Side-chain replacements in a minibinder for a GRIP1 PDZ domain

The target is a PDZ domain of rat glutamate receptor-interacting protein 1 (GRIP1).

Target sequence: TVEVTLHKEGNTFGFVIRGGAHDDRNKSRPVVITCVRPGGPADREGTIKPGDRLLSVDGIRLLGTTHAEAMSILKQCGQEATLLIEYDV

Starting binder sequence: SNYMAVDEFVQVVLDQAERPEEKDAEKIVQRAVERAAREAGLSVQQIRRQHPELTSQATQVLMFLGPSASGAERRRMLSRELGEVVRRARNQ

Predicted starting complex, target first:
Amino acid sequence: TVEVTLHKEGNTFGFVIRGGAHDDRNKSRPVVITCVRPGGPADREGTIKPGDRLLSVDGIRLLGTTHAEAMSILKQCGQEATLLIEYDV
Amino acid sequence: SNYMAVDEFVQVVLDQAERPEEKDAEKIVQRAVERAAREAGLSVQQIRRQHPELTSQATQVLMFLGPSASGAERRRMLSRELGEVVRRARNQ
């Protein structure tokens, strides 16, 4: 795993996530980054790529969170956050 | 009918997002949910409970694109991202 620190621009780190927990455990999926805005904070930092798993935000683990809950965690974190990323596993 | 099929809901979201009149992501999605509820004869709450990940993903995509995105840009990215949600839900 890798820790990546990003600073928000326009209240976003410049990526889209997919997945999250679901009431039906067969539909639960890991939280995965799908898009990175060209020129945005994540793109300029360079580590995060589409397909990477997002494991935690400022130490808050996303395992067991729904997509909406994960979005809320990203929205409510500060202008700078440390993200735990799992690459290609 | 007691629920709206996933493909029908996605189409309602795409059609609503393509309209130029509303630029706020949450309002676009709320209007799509309201239209879906009317078409299905269901409540807004029922639609949201039936499609929680699609609703959340649509909001995220629209926020990612921002208020200046064209209707065509919205349709294109939403079609891709919501289609992936549907495809993954069907996978074994």

Every structure and effect described here comes from computational prediction, not from measurement.

Variant 1. The replacement is E to G at position 81, in binder helix 5, where the glutamate forms a salt bridge with target R18 and a hydrogen bond with target T34. The sequence containing G81 is predicted to bind far more loosely than the starting design, which remains the reference. No reliable bound structure emerges. Glycine cannot make either side-chain interaction, and its flexibility may also weaken the helix.

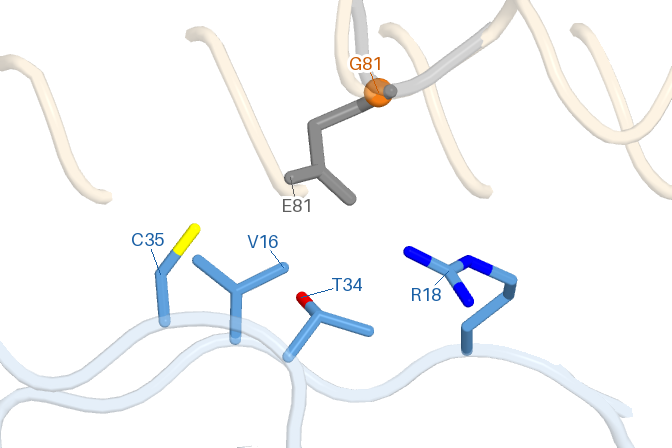
E to G at position 81, overlaid on the earlier design's pose, with the old residue gray, the new one orange and target V16, R18, T34 and C35 blue. In every panel, a dashed line is a polar contact in that particular model; the discussion ignores those that don't recur across predictions.

Variant 2. Q to R at position 60 alters a helix 4 residue that lies against target V16, I17, H67 and M71 and hydrogen-bonds to H67 and the I17 backbone. Introducing R60 sharply lowers predicted affinity. The binder's placement becomes uncertain, probably because the longer, charged arginine cannot reproduce the amide's hydrogen bonds in this confined site.

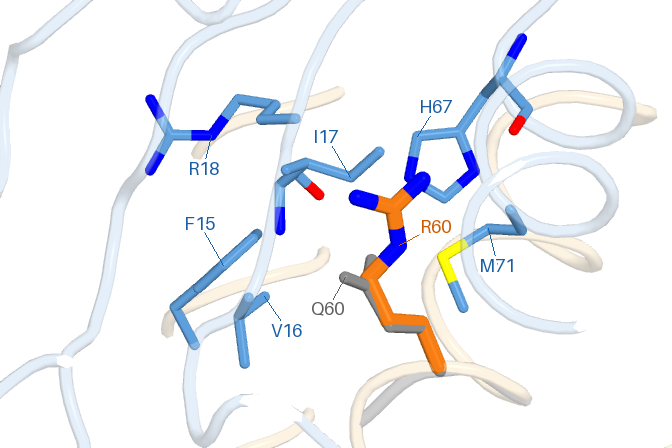
Q to R at position 60, overlaid on the earlier design's pose, near target V16, I17, H67 and M71.

Variant 3. R to D at position 88 reverses a charge in helix 5. The arginine rests against target R18, close to the positive charges of both R18 and R29. The modelled interaction gains strength over the reference, and this variant takes its place. D88 forms a salt bridge with target R18, as does binder E53, while binder Q57 gains contact with R18 and binder E84 loses its packing there. Turning repulsion into attraction is the likely benefit.

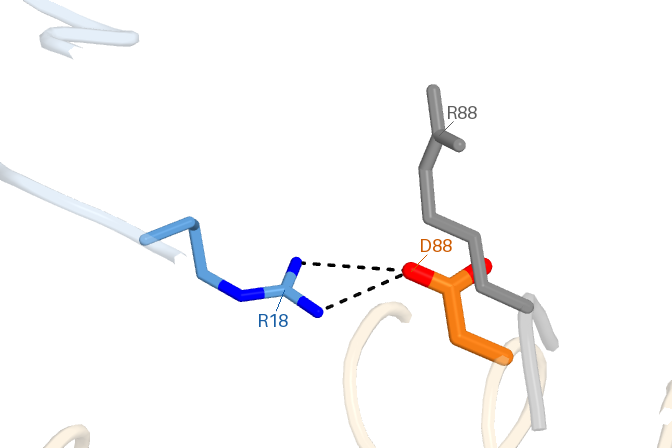
R to D at position 88 beside target R18, with the old binder overlaid on the new pose.

Variant 4. F to D at position 64 replaces a helix 4 residue that contacts target G14, F15, V16, C35, V36 and R37, with its backbone hydrogen-bonded to R37. The variant's predicted binding falls far below that of the reference, and no dependable pose results. Although target R37 is positive, a small carboxylate seems a poor substitute for a ring that covers so much surface.

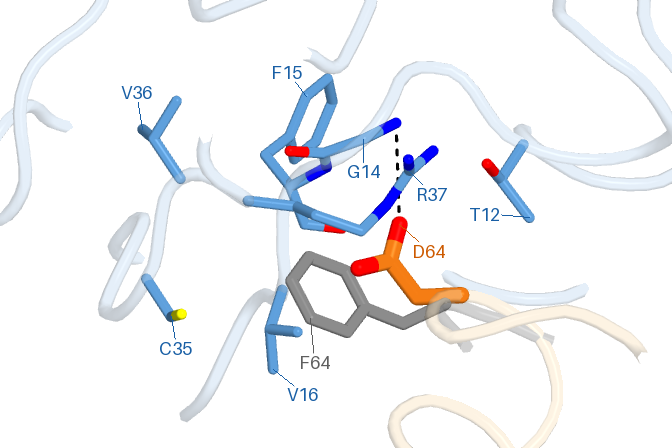
F to D at position 64, with target G14, F15, V16, C35, V36 and R37.

Variant 5. The replacement is V to R at position 85, where helix 5 presses against target R18. The sequence containing R85 is expected to bind much more loosely, and its position on the target is unresolved. Arginine plausibly crowds a spot suited to a compact side chain while bringing two positive charges together.

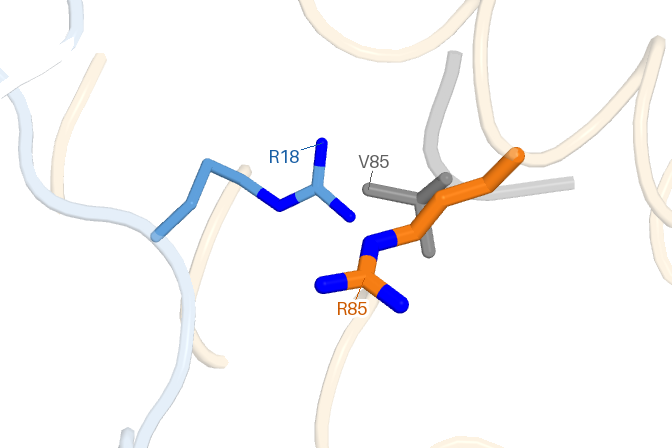
V to R at position 85 beside target R18, overlaid on the earlier design's pose.

Variant 6. Q to D at position 57 changes a helix 4 residue that touches target R18 and H67 and hydrogen-bonds to the latter. Introducing D57 greatly lowers computed affinity, leaving no trustworthy structure to inspect. Aspartate is shorter and lacks the amide's hydrogen-bond donor, so reach and bonding pattern may matter more here than a negative charge near target R18.

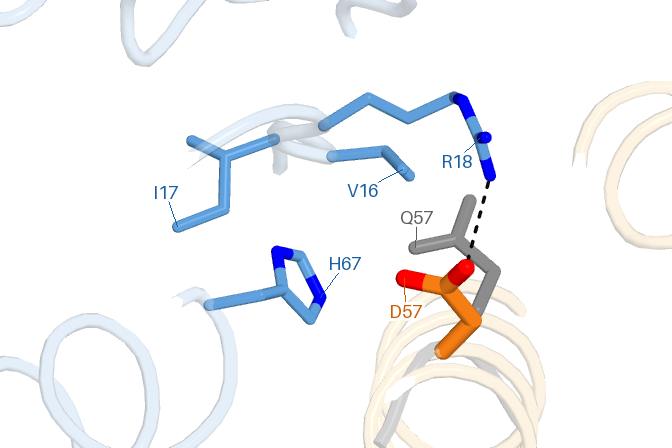
Q to D at position 57, with target V16, I17, R18 and H67.

Variant 7. Q to A at position 60 trims the glutamine that sits against target V16, I17 and M71 and hydrogen-bonds to H67 and the I17 backbone. The predicted interaction loses strength against the reference. A60 retains only the contact with target M71. The penalty is milder than with arginine, suggesting that an underfilled site is easier to tolerate than a bulky, charged occupant.

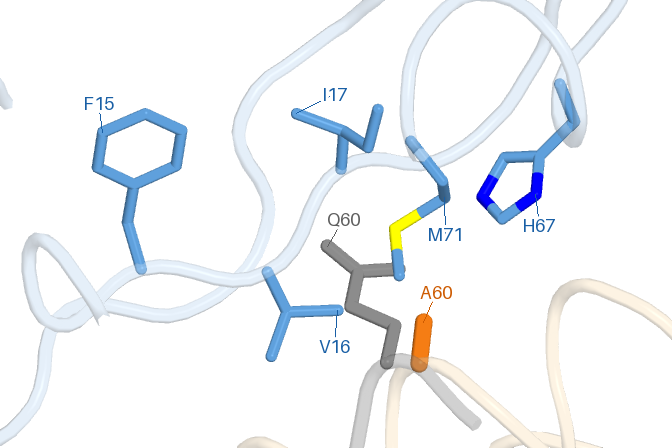
Q to A at position 60, with target F15, V16, I17, H67 and M71.

Variant 8. E to P at position 84 replaces a helix 5 residue that only grazes target R18. The variant's modelled binding roughly parallels the reference, and the replacement is not kept. P84 settles against target R18, binder Q57 and E81 gain hydrogen bonds to the target's I17 backbone and T34 respectively, and binder M77 meets target C35. However, binder E53 and D88 lose their salt bridges to target R18, and binder F64 loses contact with target V36. These changes may offset one another, even though proline usually strains a helix.

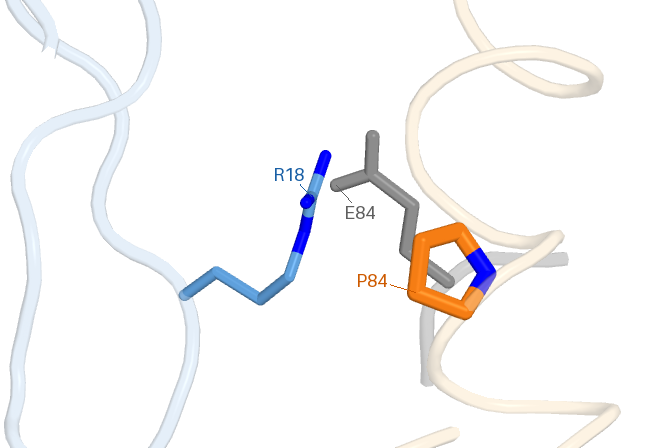
E to P at position 84 beside target R18, with the old binder overlaid on the new pose.

Variant 9. The replacement is S to K at position 56, in helix 4, where serine hydrogen-bonds to target H67 and touches target A68. The sequence containing K56 is predicted to bind far more loosely, with no well-defined pose. The binder approaches a target helix closely here, and there is probably too little room for lysine.

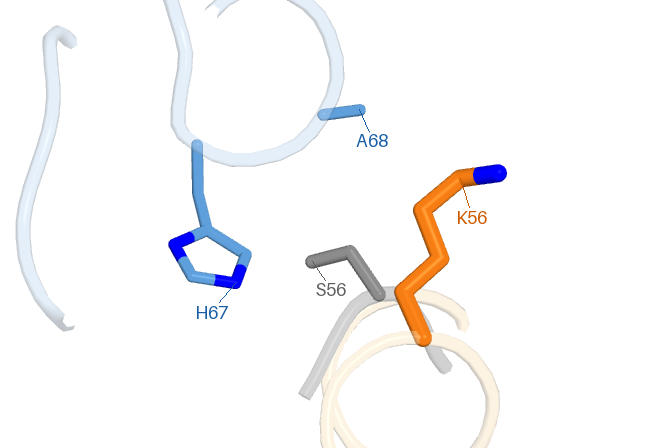
S to K at position 56, with target H67 and A68.

Variant 10. V to E at position 6 changes a helix 1 residue that has no consistent contact with the target. Introducing E6 raises predicted affinity, so the reference now carries both E6 and D88. The glutamate makes no lasting contact either, so contacts do not explain the gain. An effect on the binder's fold or overall charge is possible.

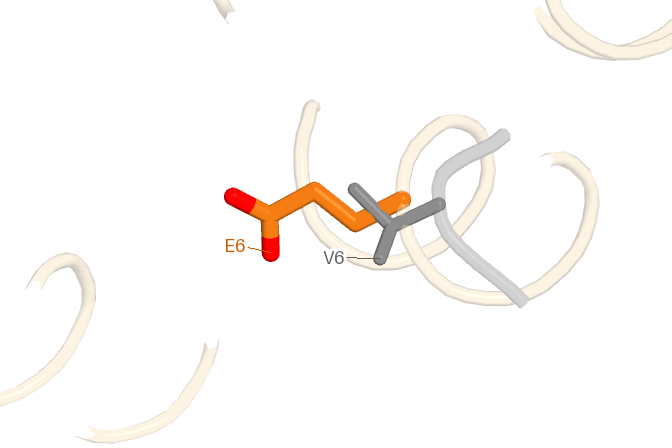
V to E at position 6, with no target residue near enough to be drawn.

Variant 11. V to E at position 85 puts an acid in place of the valine lying against target R18. The computed interaction loses strength against the reference. E85 merely brushes target R18 and G19, although binder E53 gains contact with target H22. Since both charges fare worse than valine, compact nonpolar packing appears to be what this position supplies, with a negative charge the less harmful of the two.

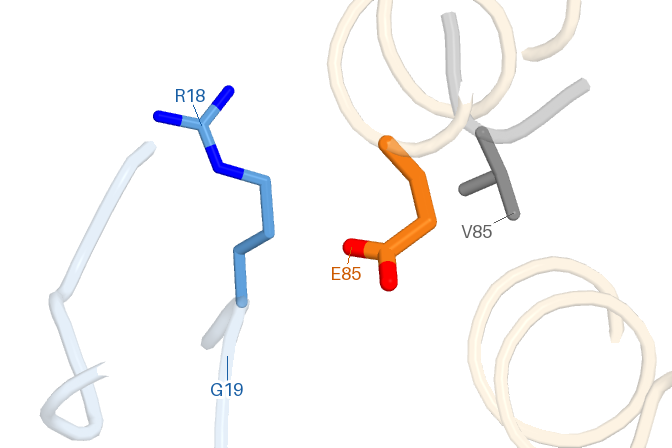
V to E at position 85, with target R18 and G19.

Variant 12. R to Q at position 80 removes a charge from a helix 5 residue in marginal contact with target C35. The variant's predicted binding is about level with the reference, which keeps R80. Q80 has no persistent target contact, consistent with a peripheral position that contributes little.

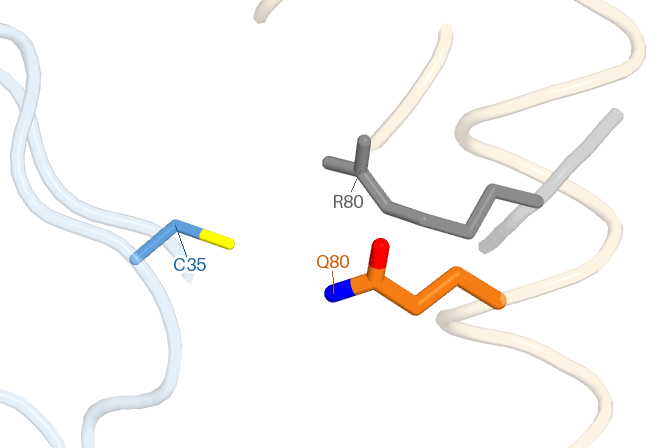
R to Q at position 80, with target C35.

Variant 13. The replacement is E to Y at position 81, where the glutamate in the current reference only skims target C35. The sequence containing Y81 is expected to bind much more loosely and cannot be placed with confidence. So faint a contact does not account for the loss. The ring may be too large, or the negative charge near target R18 may help even without a steady salt bridge.

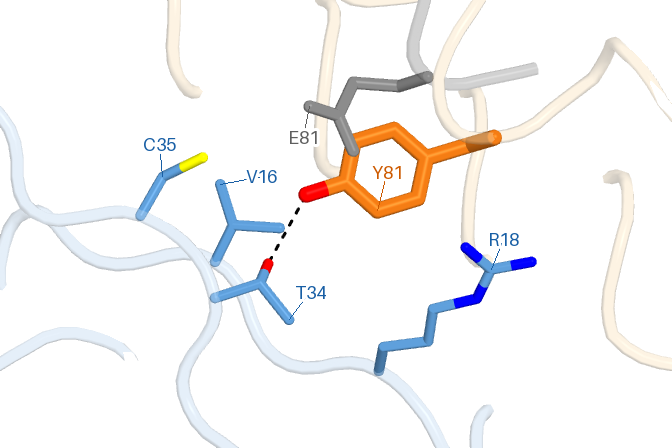
E to Y at position 81, with target V16, R18, T34 and C35.

Variant 14. A to L at position 89 enlarges a residue near the end of helix 5 that has no regular contact with the target. Introducing L89 greatly raises predicted affinity, and it joins E6 and D88 in the reference. The leucine rests against target K27, binder E53 and D88 both gain salt bridges to target R29, and D88 also packs against that arginine. Leucine probably reaches the hydrocarbon part of the lysine and steadies this edge of the interface, helping the charges pair.

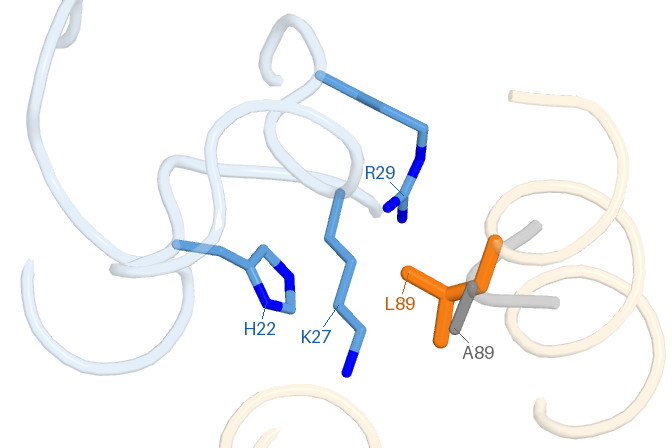
A to L at position 89 near target H22, K27 and R29, with the old binder overlaid on the new pose.

Variant 15. F to Q at position 64 replaces the phenylalanine that now contacts target F15, V16 and R37 and still bonds to R37 through its backbone. The modelled interaction is far weaker than that of the reference, and no convincing pose is found. A neutral polar residue suffers as aspartate does, which points to loss of the ring's packing as the shared cause.

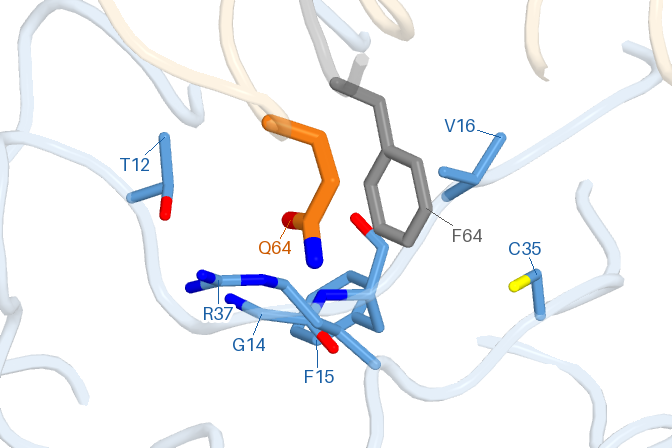
F to Q at position 64, with target G14, F15, V16, C35 and R37.

Variant 16. F to R at position 64 exchanges the same ring, lying against target F15, V16 and R37, for a long, positive side chain. In prediction, this variant's binding underperforms the reference by a wide margin, and its geometry is uncertain. Arginine presumably cannot restore the nonpolar packing and may also repel target R37.

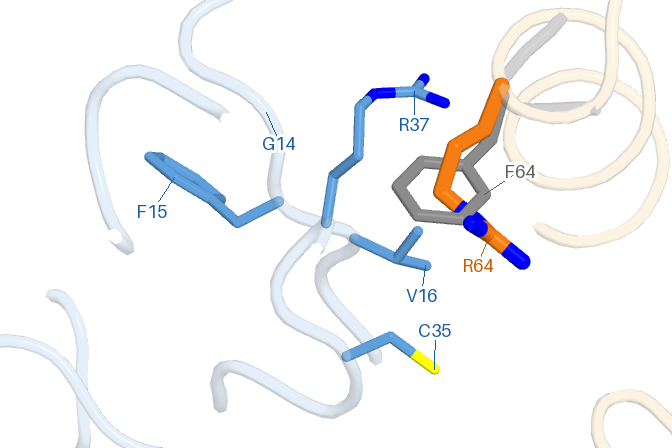
F to R at position 64, overlaid on the earlier design's pose, near target F15, V16 and R37.

Variant 17. The replacement is E to L at position 81, where the glutamate now hydrogen-bonds to target T34. The sequence containing L81 is predicted to bind far more loosely, with no settled pose. Leucine is similar in size and favors helices, so alongside glycine and tyrosine it suggests that the carboxylate itself matters.

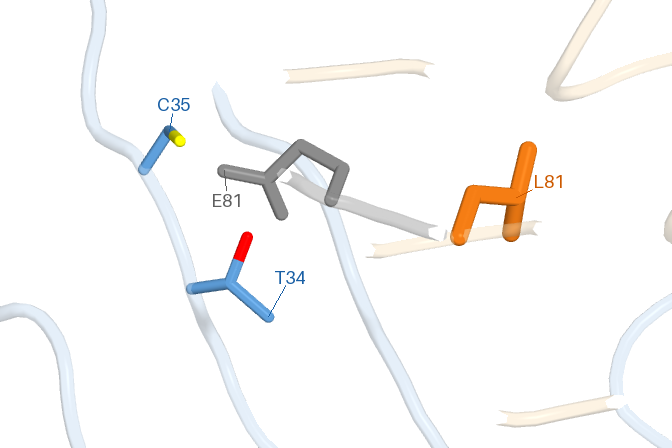
E to L at position 81, overlaid on the earlier design's pose, near target T34 and C35.

The best design overall is variant 14, which combines V to E at position 6, R to D at position 88 and A to L at position 89. It is predicted to bind far more tightly than the starting design, and its interface is modelled with confidence.

Final binder sequence: SNYMAEDEFVQVVLDQAERPEEKDAEKIVQRAVERAAREAGLSVQQIRRQHPELTSQATQVLMFLGPSASGAERRRMLSRELGEVVRDLRNQ

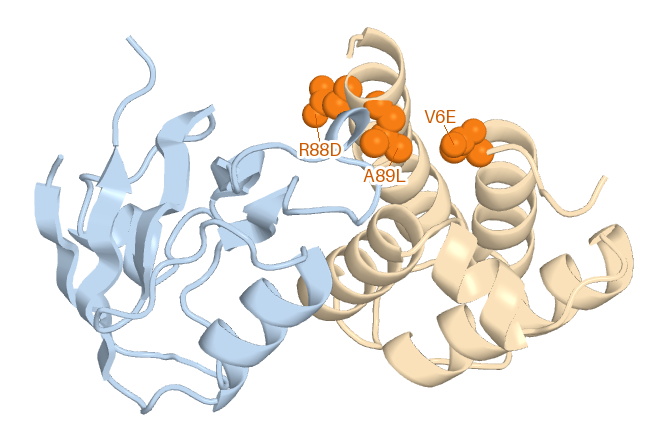
The whole final complex, with the target pale blue, the binder pale orange and the side chains that differ from the start as orange spheres.

The predictions favor a binder that meets this target with two helices. On helix 4, they favor a small serine at position 56 beside target H67 and A68, glutamines at 57 and 60 to hydrogen-bond with target H67 and the I17 backbone, and phenylalanine at 64 to cover target F15, V16 and R37. Binder E53, though never varied, adds contacts with target G19, H22 and R29.

On helix 5, they favor a mix of acidic and nonpolar side chains facing a positive patch: glutamate at 81 by target T34, compact valine at 85 against target R18, aspartate at 88 paired with target R18 and R29, and leucine at 89 reaching target K27. Positions 80 and 84 each tolerate the one replacement tried, and glutamate at 6 helps for reasons the contacts leave open.

The predictions argue against positive charge at 85 or 88, long basic side chains at 56 or 60, shortening either glutamine, polar or charged substitutes for F64, and removing the carboxylate at 81. A nearby target arginine is not reason enough to add an acid: at 57, 64 and 85, doing so lowers predicted affinity, probably because the existing hydrogen bonds and packing are worth more.